The starting design was a nanobody that sat against the fimbrial chaperone StdC of Enterobacteriaceae, using all three CDR loops and part of its framework. The structures and binding outcomes described here are a model's predictions, not measurements.

The StdC sequence: MTSRKRKLTAERNAGHLTLRNPTPYYITVAWLGADRSHRLSGFREGVMVPPLGNLPLKAVLPAETRTLWVGYIDDYGGLQMNRYTCDALNCAFKDAGATS

The starting nanobody: QVQLQESGGGLVQAGGSLRLSCAASGRTSGVLLYGWFRQAPGKEREFVATIGAIGGRTYYTDSVKGRFTISRDNAKNTVYLQMNSLKPDDTAVYYCAALPRLVLSGGTLNAAWYWGQGTQVTVSS

Numbering runs sequentially along each chain, not by an antibody scheme. In CDR1, L32 lay against the target's A30 and E45 and made a backbone hydrogen bond with its G46, which the binder's L33 also touched. CDR2 hydrogen-bonded to the target's E45 through the backbone of A53, I54 and G55, while the binder's R57 reached the target's L55 and P56. The binder's F47, T50 and Y59 gathered around the target's M48. In CDR3, L99 met the target's I73, L109 covered its W31, L79 and M81, and A111 paired backbones with its L79. The binder's R101 lay near a like charge, the target's R39.

The first step mutated T to R at position 108, in CDR3, and predicted binding was essentially unchanged. Neither side chain kept steady contact with StdC, and the backbone bond from the binder's A111 to the target's L79 was lost. The starting design remained the running best.

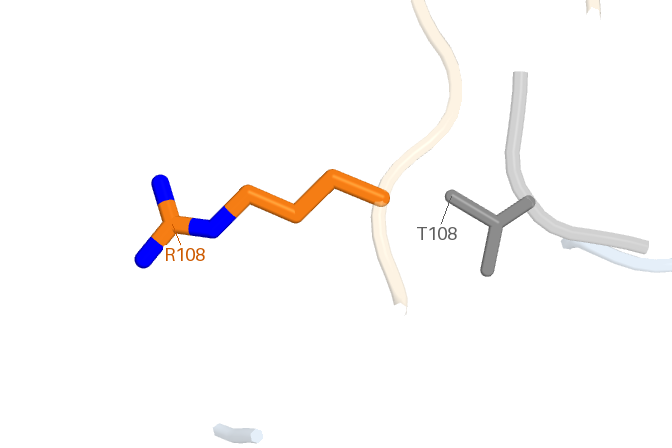
T to R at position 108, with the old binder laid onto the new pose, the old side chain gray and the new one orange; no target residue, otherwise blue, is near enough to be drawn. In every panel, a dashed line is a polar contact in that particular model; the text goes by what most predictions agree on, which may be fewer bonds.

With A to S at position 112, also in CDR3, the nanobody was predicted to bind about as well as before. Both residues only grazed the target's G77, so the added hydroxyl apparently had little to work with. The mutation was not kept.

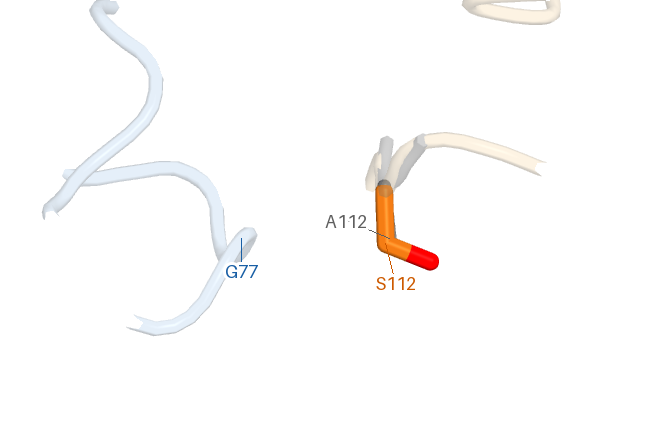
A to S at position 112, beside the target's G77.

Changing R to Y at position 57, in CDR2, gave a design predicted to bind more weakly. Arginine had rested against the target's L55 and hydrogen-bonded to the backbone of its P56, whereas tyrosine merely brushed the target's E45 and K58. A stiff ring probably could not follow the path of the long, flexible arginine, which was retained.

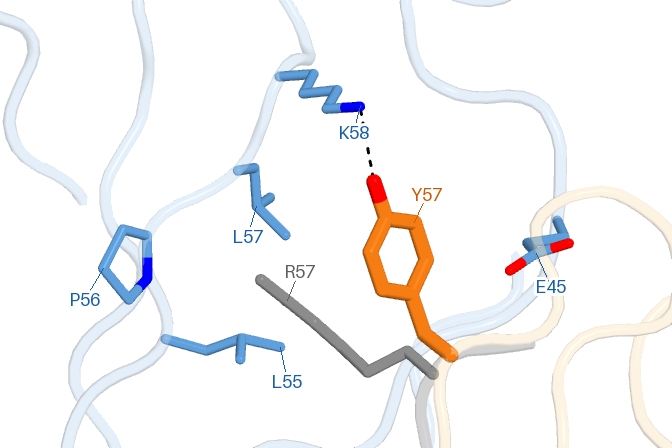
R to Y at position 57, with the target's E45, L55, P56, L57 and K58.

The next step, L to V at position 102 in CDR3, was predicted to tighten binding. Leucine had found no steady partner, but valine settled against the target's A30, W31 and L79, a hydrophobic patch on its strands. The shorter side chain presumably fitted where the longer one could not. This became the running best.

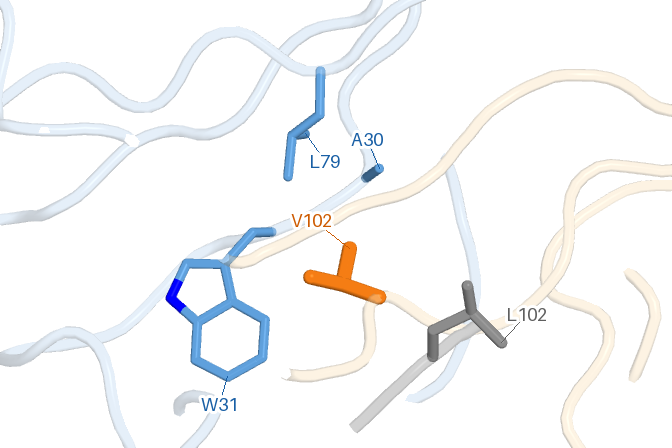
L to V at position 102, with the target's A30, W31 and L79.

On that background, T to R at position 108 was tried again, and the design was predicted to bind more tightly. With V102 present, the threonine had been touching T99 and S100 at the end of the target chain. Arginine kept only the S100 contact, but the binder's R101 no longer sat near the target's R39. Relief of that repulsion may explain the gain, and the contrast with the first step shows how a mutation can depend on its surroundings. R108 was carried forward with V102.

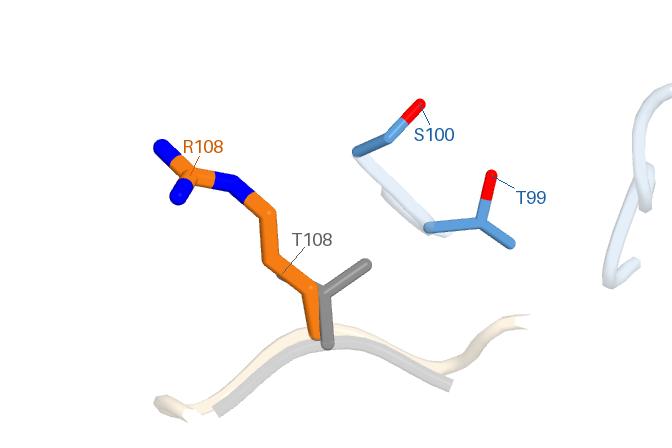
T to R at position 108, with the target's T99 and S100.

Mutating L to D at position 109, in CDR3, weakened predicted binding. In the running best, this leucine lay against the target's R36 and M81 and shared a backbone hydrogen bond with its T99. Aspartate held no steady contact, even with an arginine available. The binder's L104 picked up the target's W31, but its R101 again approached the target's R39. The site seemed to need nonpolar surface more than a complementary charge, so leucine stayed.

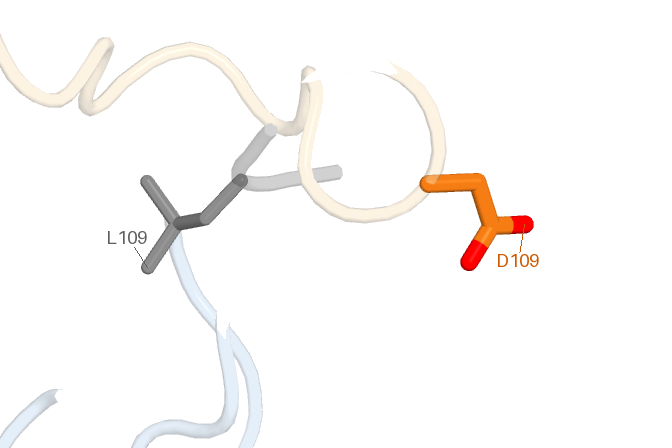
L to D at position 109, with the old binder laid onto the new pose and no target residue near enough to be drawn.

A design carrying R to L at position 57 was predicted to bind much more weakly and was dropped. Here the arginine only skimmed the target's E45, L55, P56 and L57. Leucine kept just a light touch on E45, and the binder's R108 came away from the target's S100. Such faint contacts hardly explain so large a loss, though, as with tyrosine, arginine's reach and polar tip may have been missed.

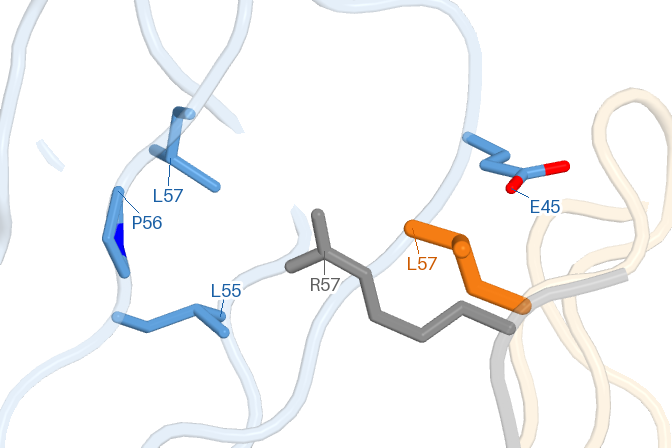
R to L at position 57, with the target's E45, L55, P56 and L57.

For L to T at position 109, the prediction was much weaker binding. Threonine gave up leucine's contacts with the target's R36, M81 and T99 and only glanced off its L79. The binder's L104 moved onto the target's W31 and R36, evidently without making up the difference. Like aspartate, this small polar residue seemed a poor cover for the methionine, and it was rejected.

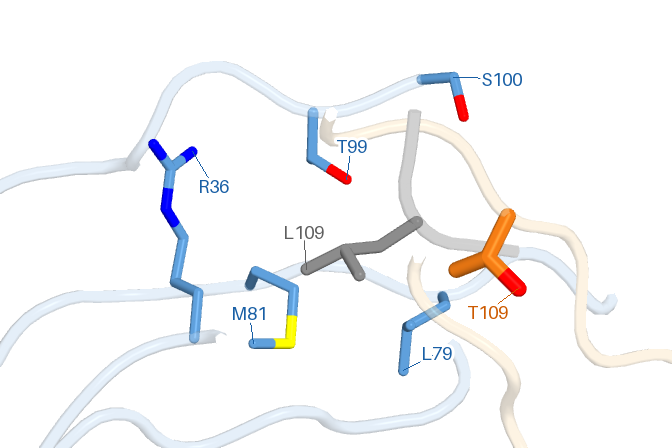
L to T at position 109, with the target's R36, L79, M81, T99 and S100.

In CDR1, L to F at position 32 was predicted to weaken binding greatly. Leucine had fitted against the target's A30 and E45 while bonding to the backbone of its G46. Phenylalanine lay along the target's R39, R44, E45 and G46, losing both A30 and the backbone bond. The binder's R101 also returned toward the target's R39, and its L109 lost the bond to the target's T99. The ring was probably too bulky to let the backbones meet, and the running best stood.

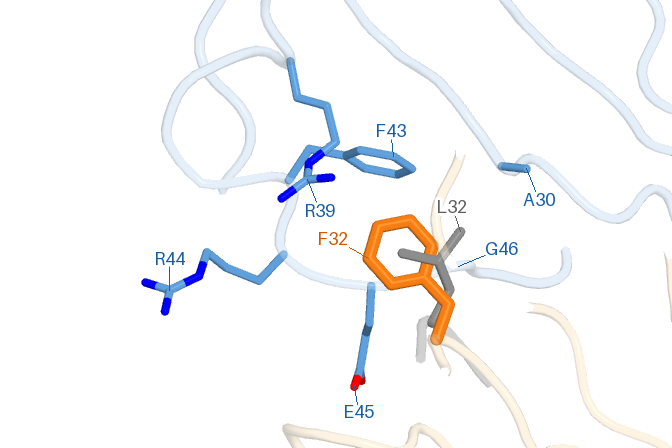
L to F at position 32, with the target's A30, R39, F43, R44, E45 and G46.

The variant with T to M at position 50, in CDR2, was predicted to bind far more weakly. Both residues touched the target's M48, but CDR3 shifted: R101 neared the target's R39, L109 lost its bond to the target's T99, and A111 no longer leaned on the target's L79. The longer side chain may have nudged the whole nanobody out of position. Threonine was kept.

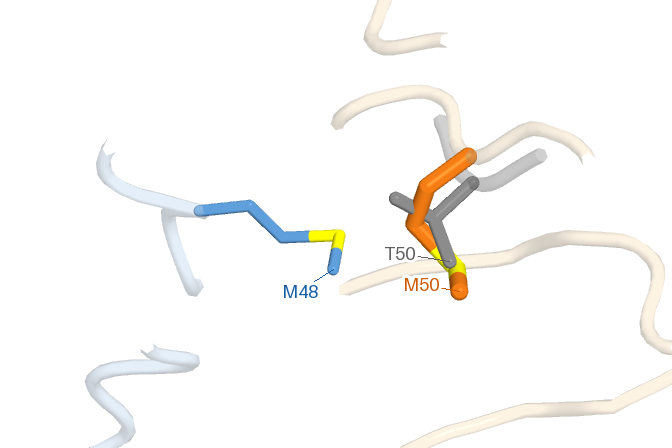
T to M at position 50, beside the target's M48.

When the mutation was L to G at position 32, predicted binding fell sharply. Glycine scarcely reached the target's E45 and lost both its A30 and the backbone bond to its G46. CDR3 rearranged, gaining contacts with the target's R39 and W31 while loosening at its L79, T99 and S100. Together with the phenylalanine result, this suggested that a medium-sized side chain holds the backbone in place here. Leucine remained.

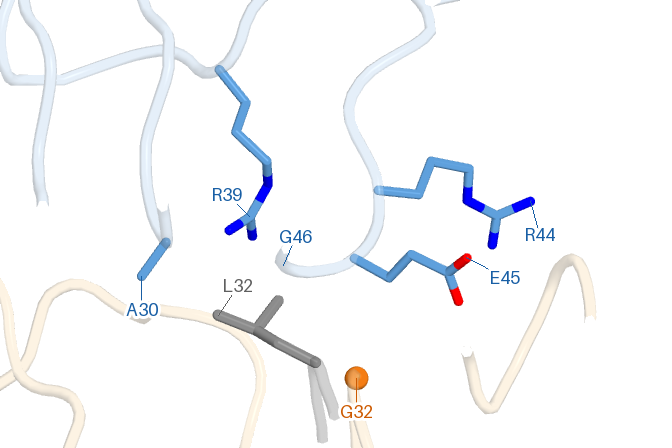
L to G at position 32, with the target's A30, R39, R44, E45 and G46.

Replacing L with P at position 109 left the design predicted to bind about as tightly as the running best. Proline, which has no amide hydrogen, lost the backbone bond to the target's T99, and the binder's R108 left the target's S100. Yet the ring still lay against the target's R36 and M81. Set beside aspartate and threonine, this implied that nonpolar contact mattered more than the hydrogen bond. With no gain, proline was not adopted.

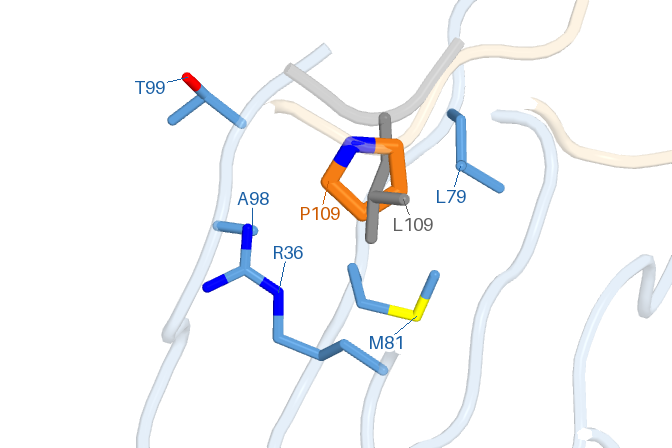
L to P at position 109, with the target's R36, L79, M81, A98 and T99.

Another step changed L to I at position 33, in CDR1, and the result was predicted to bind much more weakly. Isoleucine kept leucine's contact with the target's G46 and added its V47, while the binder's L32 also came to rest on G46. These contacts do not explain the drop, although branching close to the backbone could have strained the loop. The mutation was discarded.

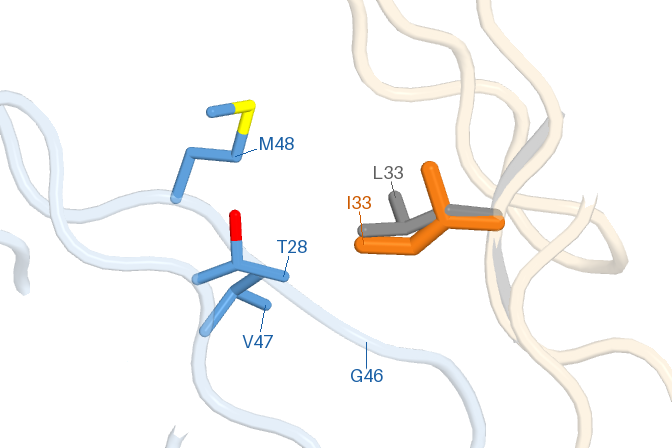
L to I at position 33, with the target's T28, G46, V47 and M48.

With A to G at position 53, in CDR2, the nanobody was predicted to bind more tightly. Glycine kept alanine's backbone hydrogen bond to the target's E45, and the backbones of the binder's G56 and R57 joined in. The binder's Y59 also gained a bond to the backbone of the target's M48. Removing the methyl group probably let the loop close around the glutamate, outweighing CDR3's loss of the bond to the target's T99 and some contact with its L79. G53 joined V102 and R108 in the running best.

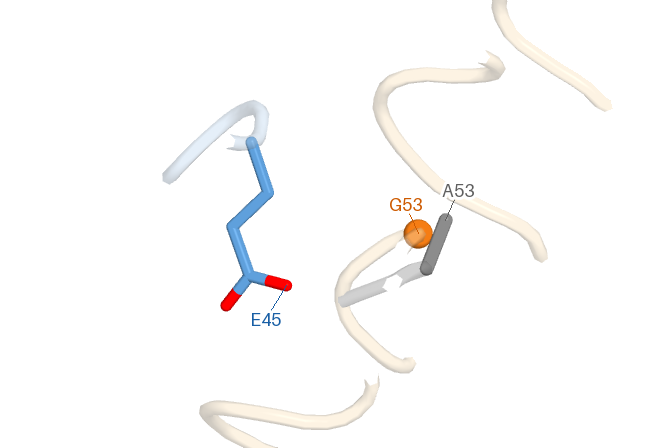
A to G at position 53, beside the target's E45.

Weaker binding was predicted for V to H at position 102. Histidine abandoned valine's place against the target's A30, W31 and L79. The binder's L109 also slipped off the target's R36, though its A111 regained contact with the target's L79. Like the original leucine, histidine was probably too large for the spot, and it is more polar too. Valine stayed.

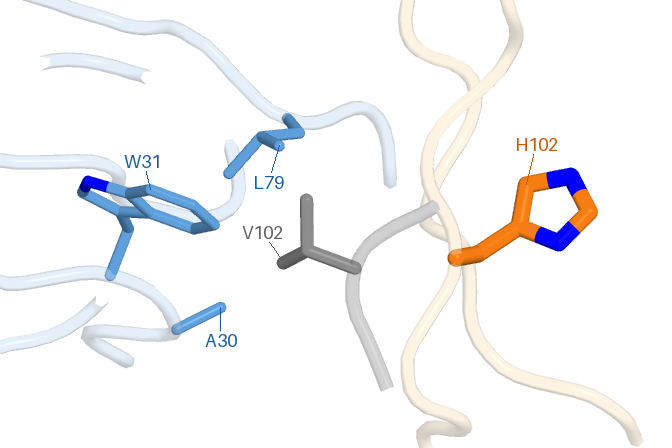
V to H at position 102, with the target's A30, W31 and L79.

The mutation of G to N at position 53 was predicted to weaken binding. Asparagine preserved this position's backbone bond to the target's E45, but the binder's G56 and R57 lost theirs and its I54 no longer pressed against the glutamate. The binder's L109 recovered its hold on the target's T99, which was not enough. As with alanine, a side chain here seemed to stop the loop from closing, so glycine was retained.

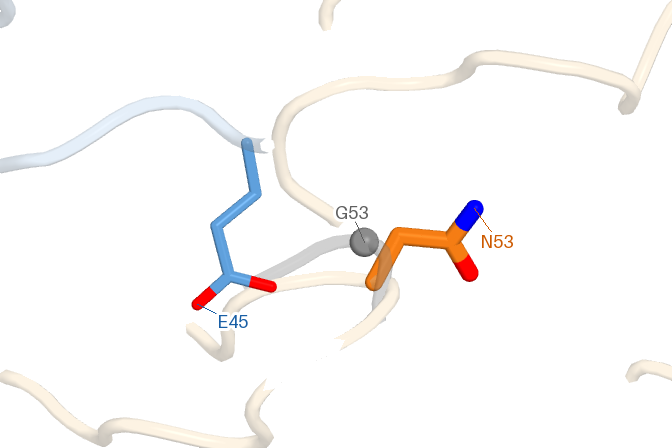
G to N at position 53, beside the target's E45.

In CDR3, G to S at position 107 made no appreciable difference to predicted binding. Glycine had only brushed the target's S100 and serine made no steady contact, as might be expected at the rim of an interface. The running best was unchanged.

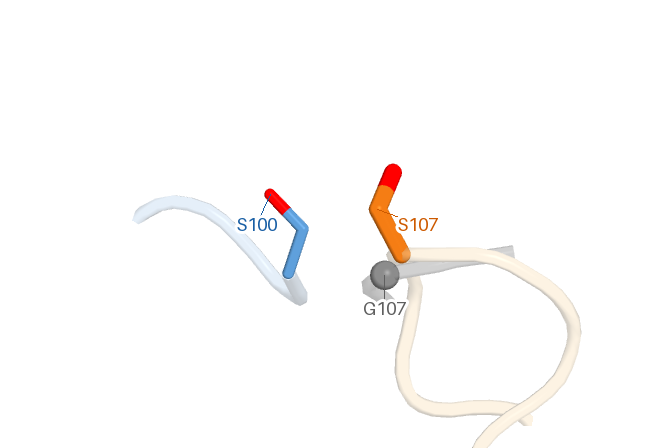
G to S at position 107, with the target's S100.

Mutating T to E at position 50 gave a design predicted to bind far more weakly, and it was set aside. Threonine had sat against the target's M48, but the variant could not be placed reliably on StdC, so its contacts are unknown. Extra length, as with methionine, and a charge beside a hydrophobic residue are plausible causes.

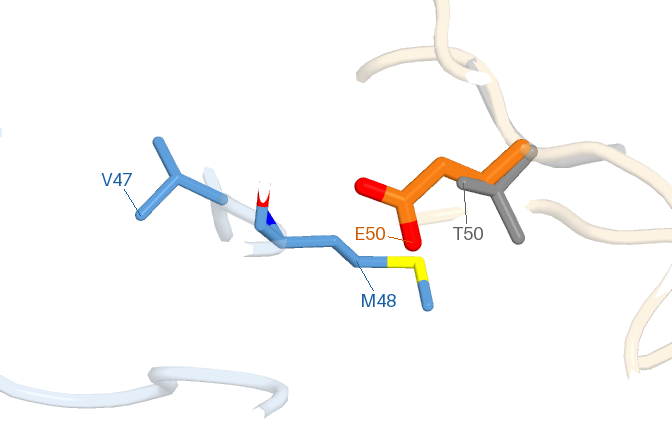
T to E at position 50, with the variant laid onto the earlier design's pose beside the target's V47 and M48.

The best design overall carried L to V at position 102, T to R at position 108 and A to G at position 53. It was predicted to bind far more tightly than the start, with a confidently modelled interface in which its R108 lay against the target's T99 and hydrogen-bonded to that residue's backbone.

Its sequence: QVQLQESGGGLVQAGGSLRLSCAASGRTSGVLLYGWFRQAPGKEREFVATIGGIGGRTYYTDSVKGRFTISRDNAKNTVYLQMNSLKPDDTAVYYCAALPRVVLSGGRLNAAWYWGQGTQVTVSS

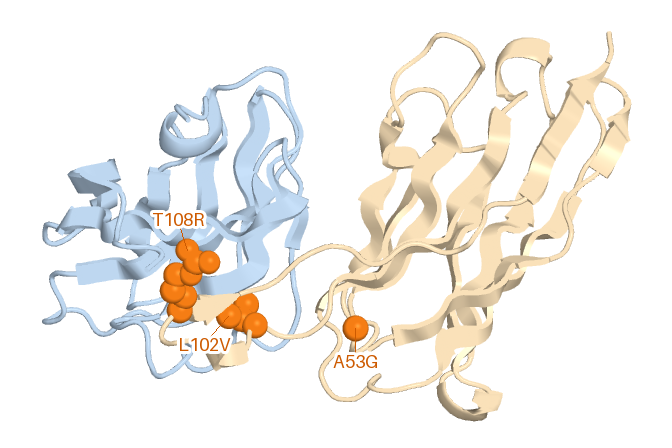
The whole final complex, with the target pale blue, the binder pale orange and the side chains that differ from the start as orange spheres.

Overall, the predictions favored a binder that wraps CDR2 backbone around the target's E45, with glycine at 53, and keeps leucines at 32 and 33 against the target's E45 and G46. Around the target's M48, they favored a small, uncharged threonine at 50, alongside the binder's F47 and Y59, which were never varied. Arginine was preferred at 57, beside the target's L55 and P56. CDR3 did best with compact nonpolar side chains: valine at 102 for the target's A30, W31 and L79, and leucine or proline at 109 for its R36 and M81. Arginine at 108 helped once V102 was present, while serine at 107 or 112 changed little. The predictions argued against longer side chains at 50 and 102, alanine or asparagine at 53, small polar residues at 109, resizing 32 or putting isoleucine at 33, and possibly against poses that bring the binder's R101 close to the target's R39.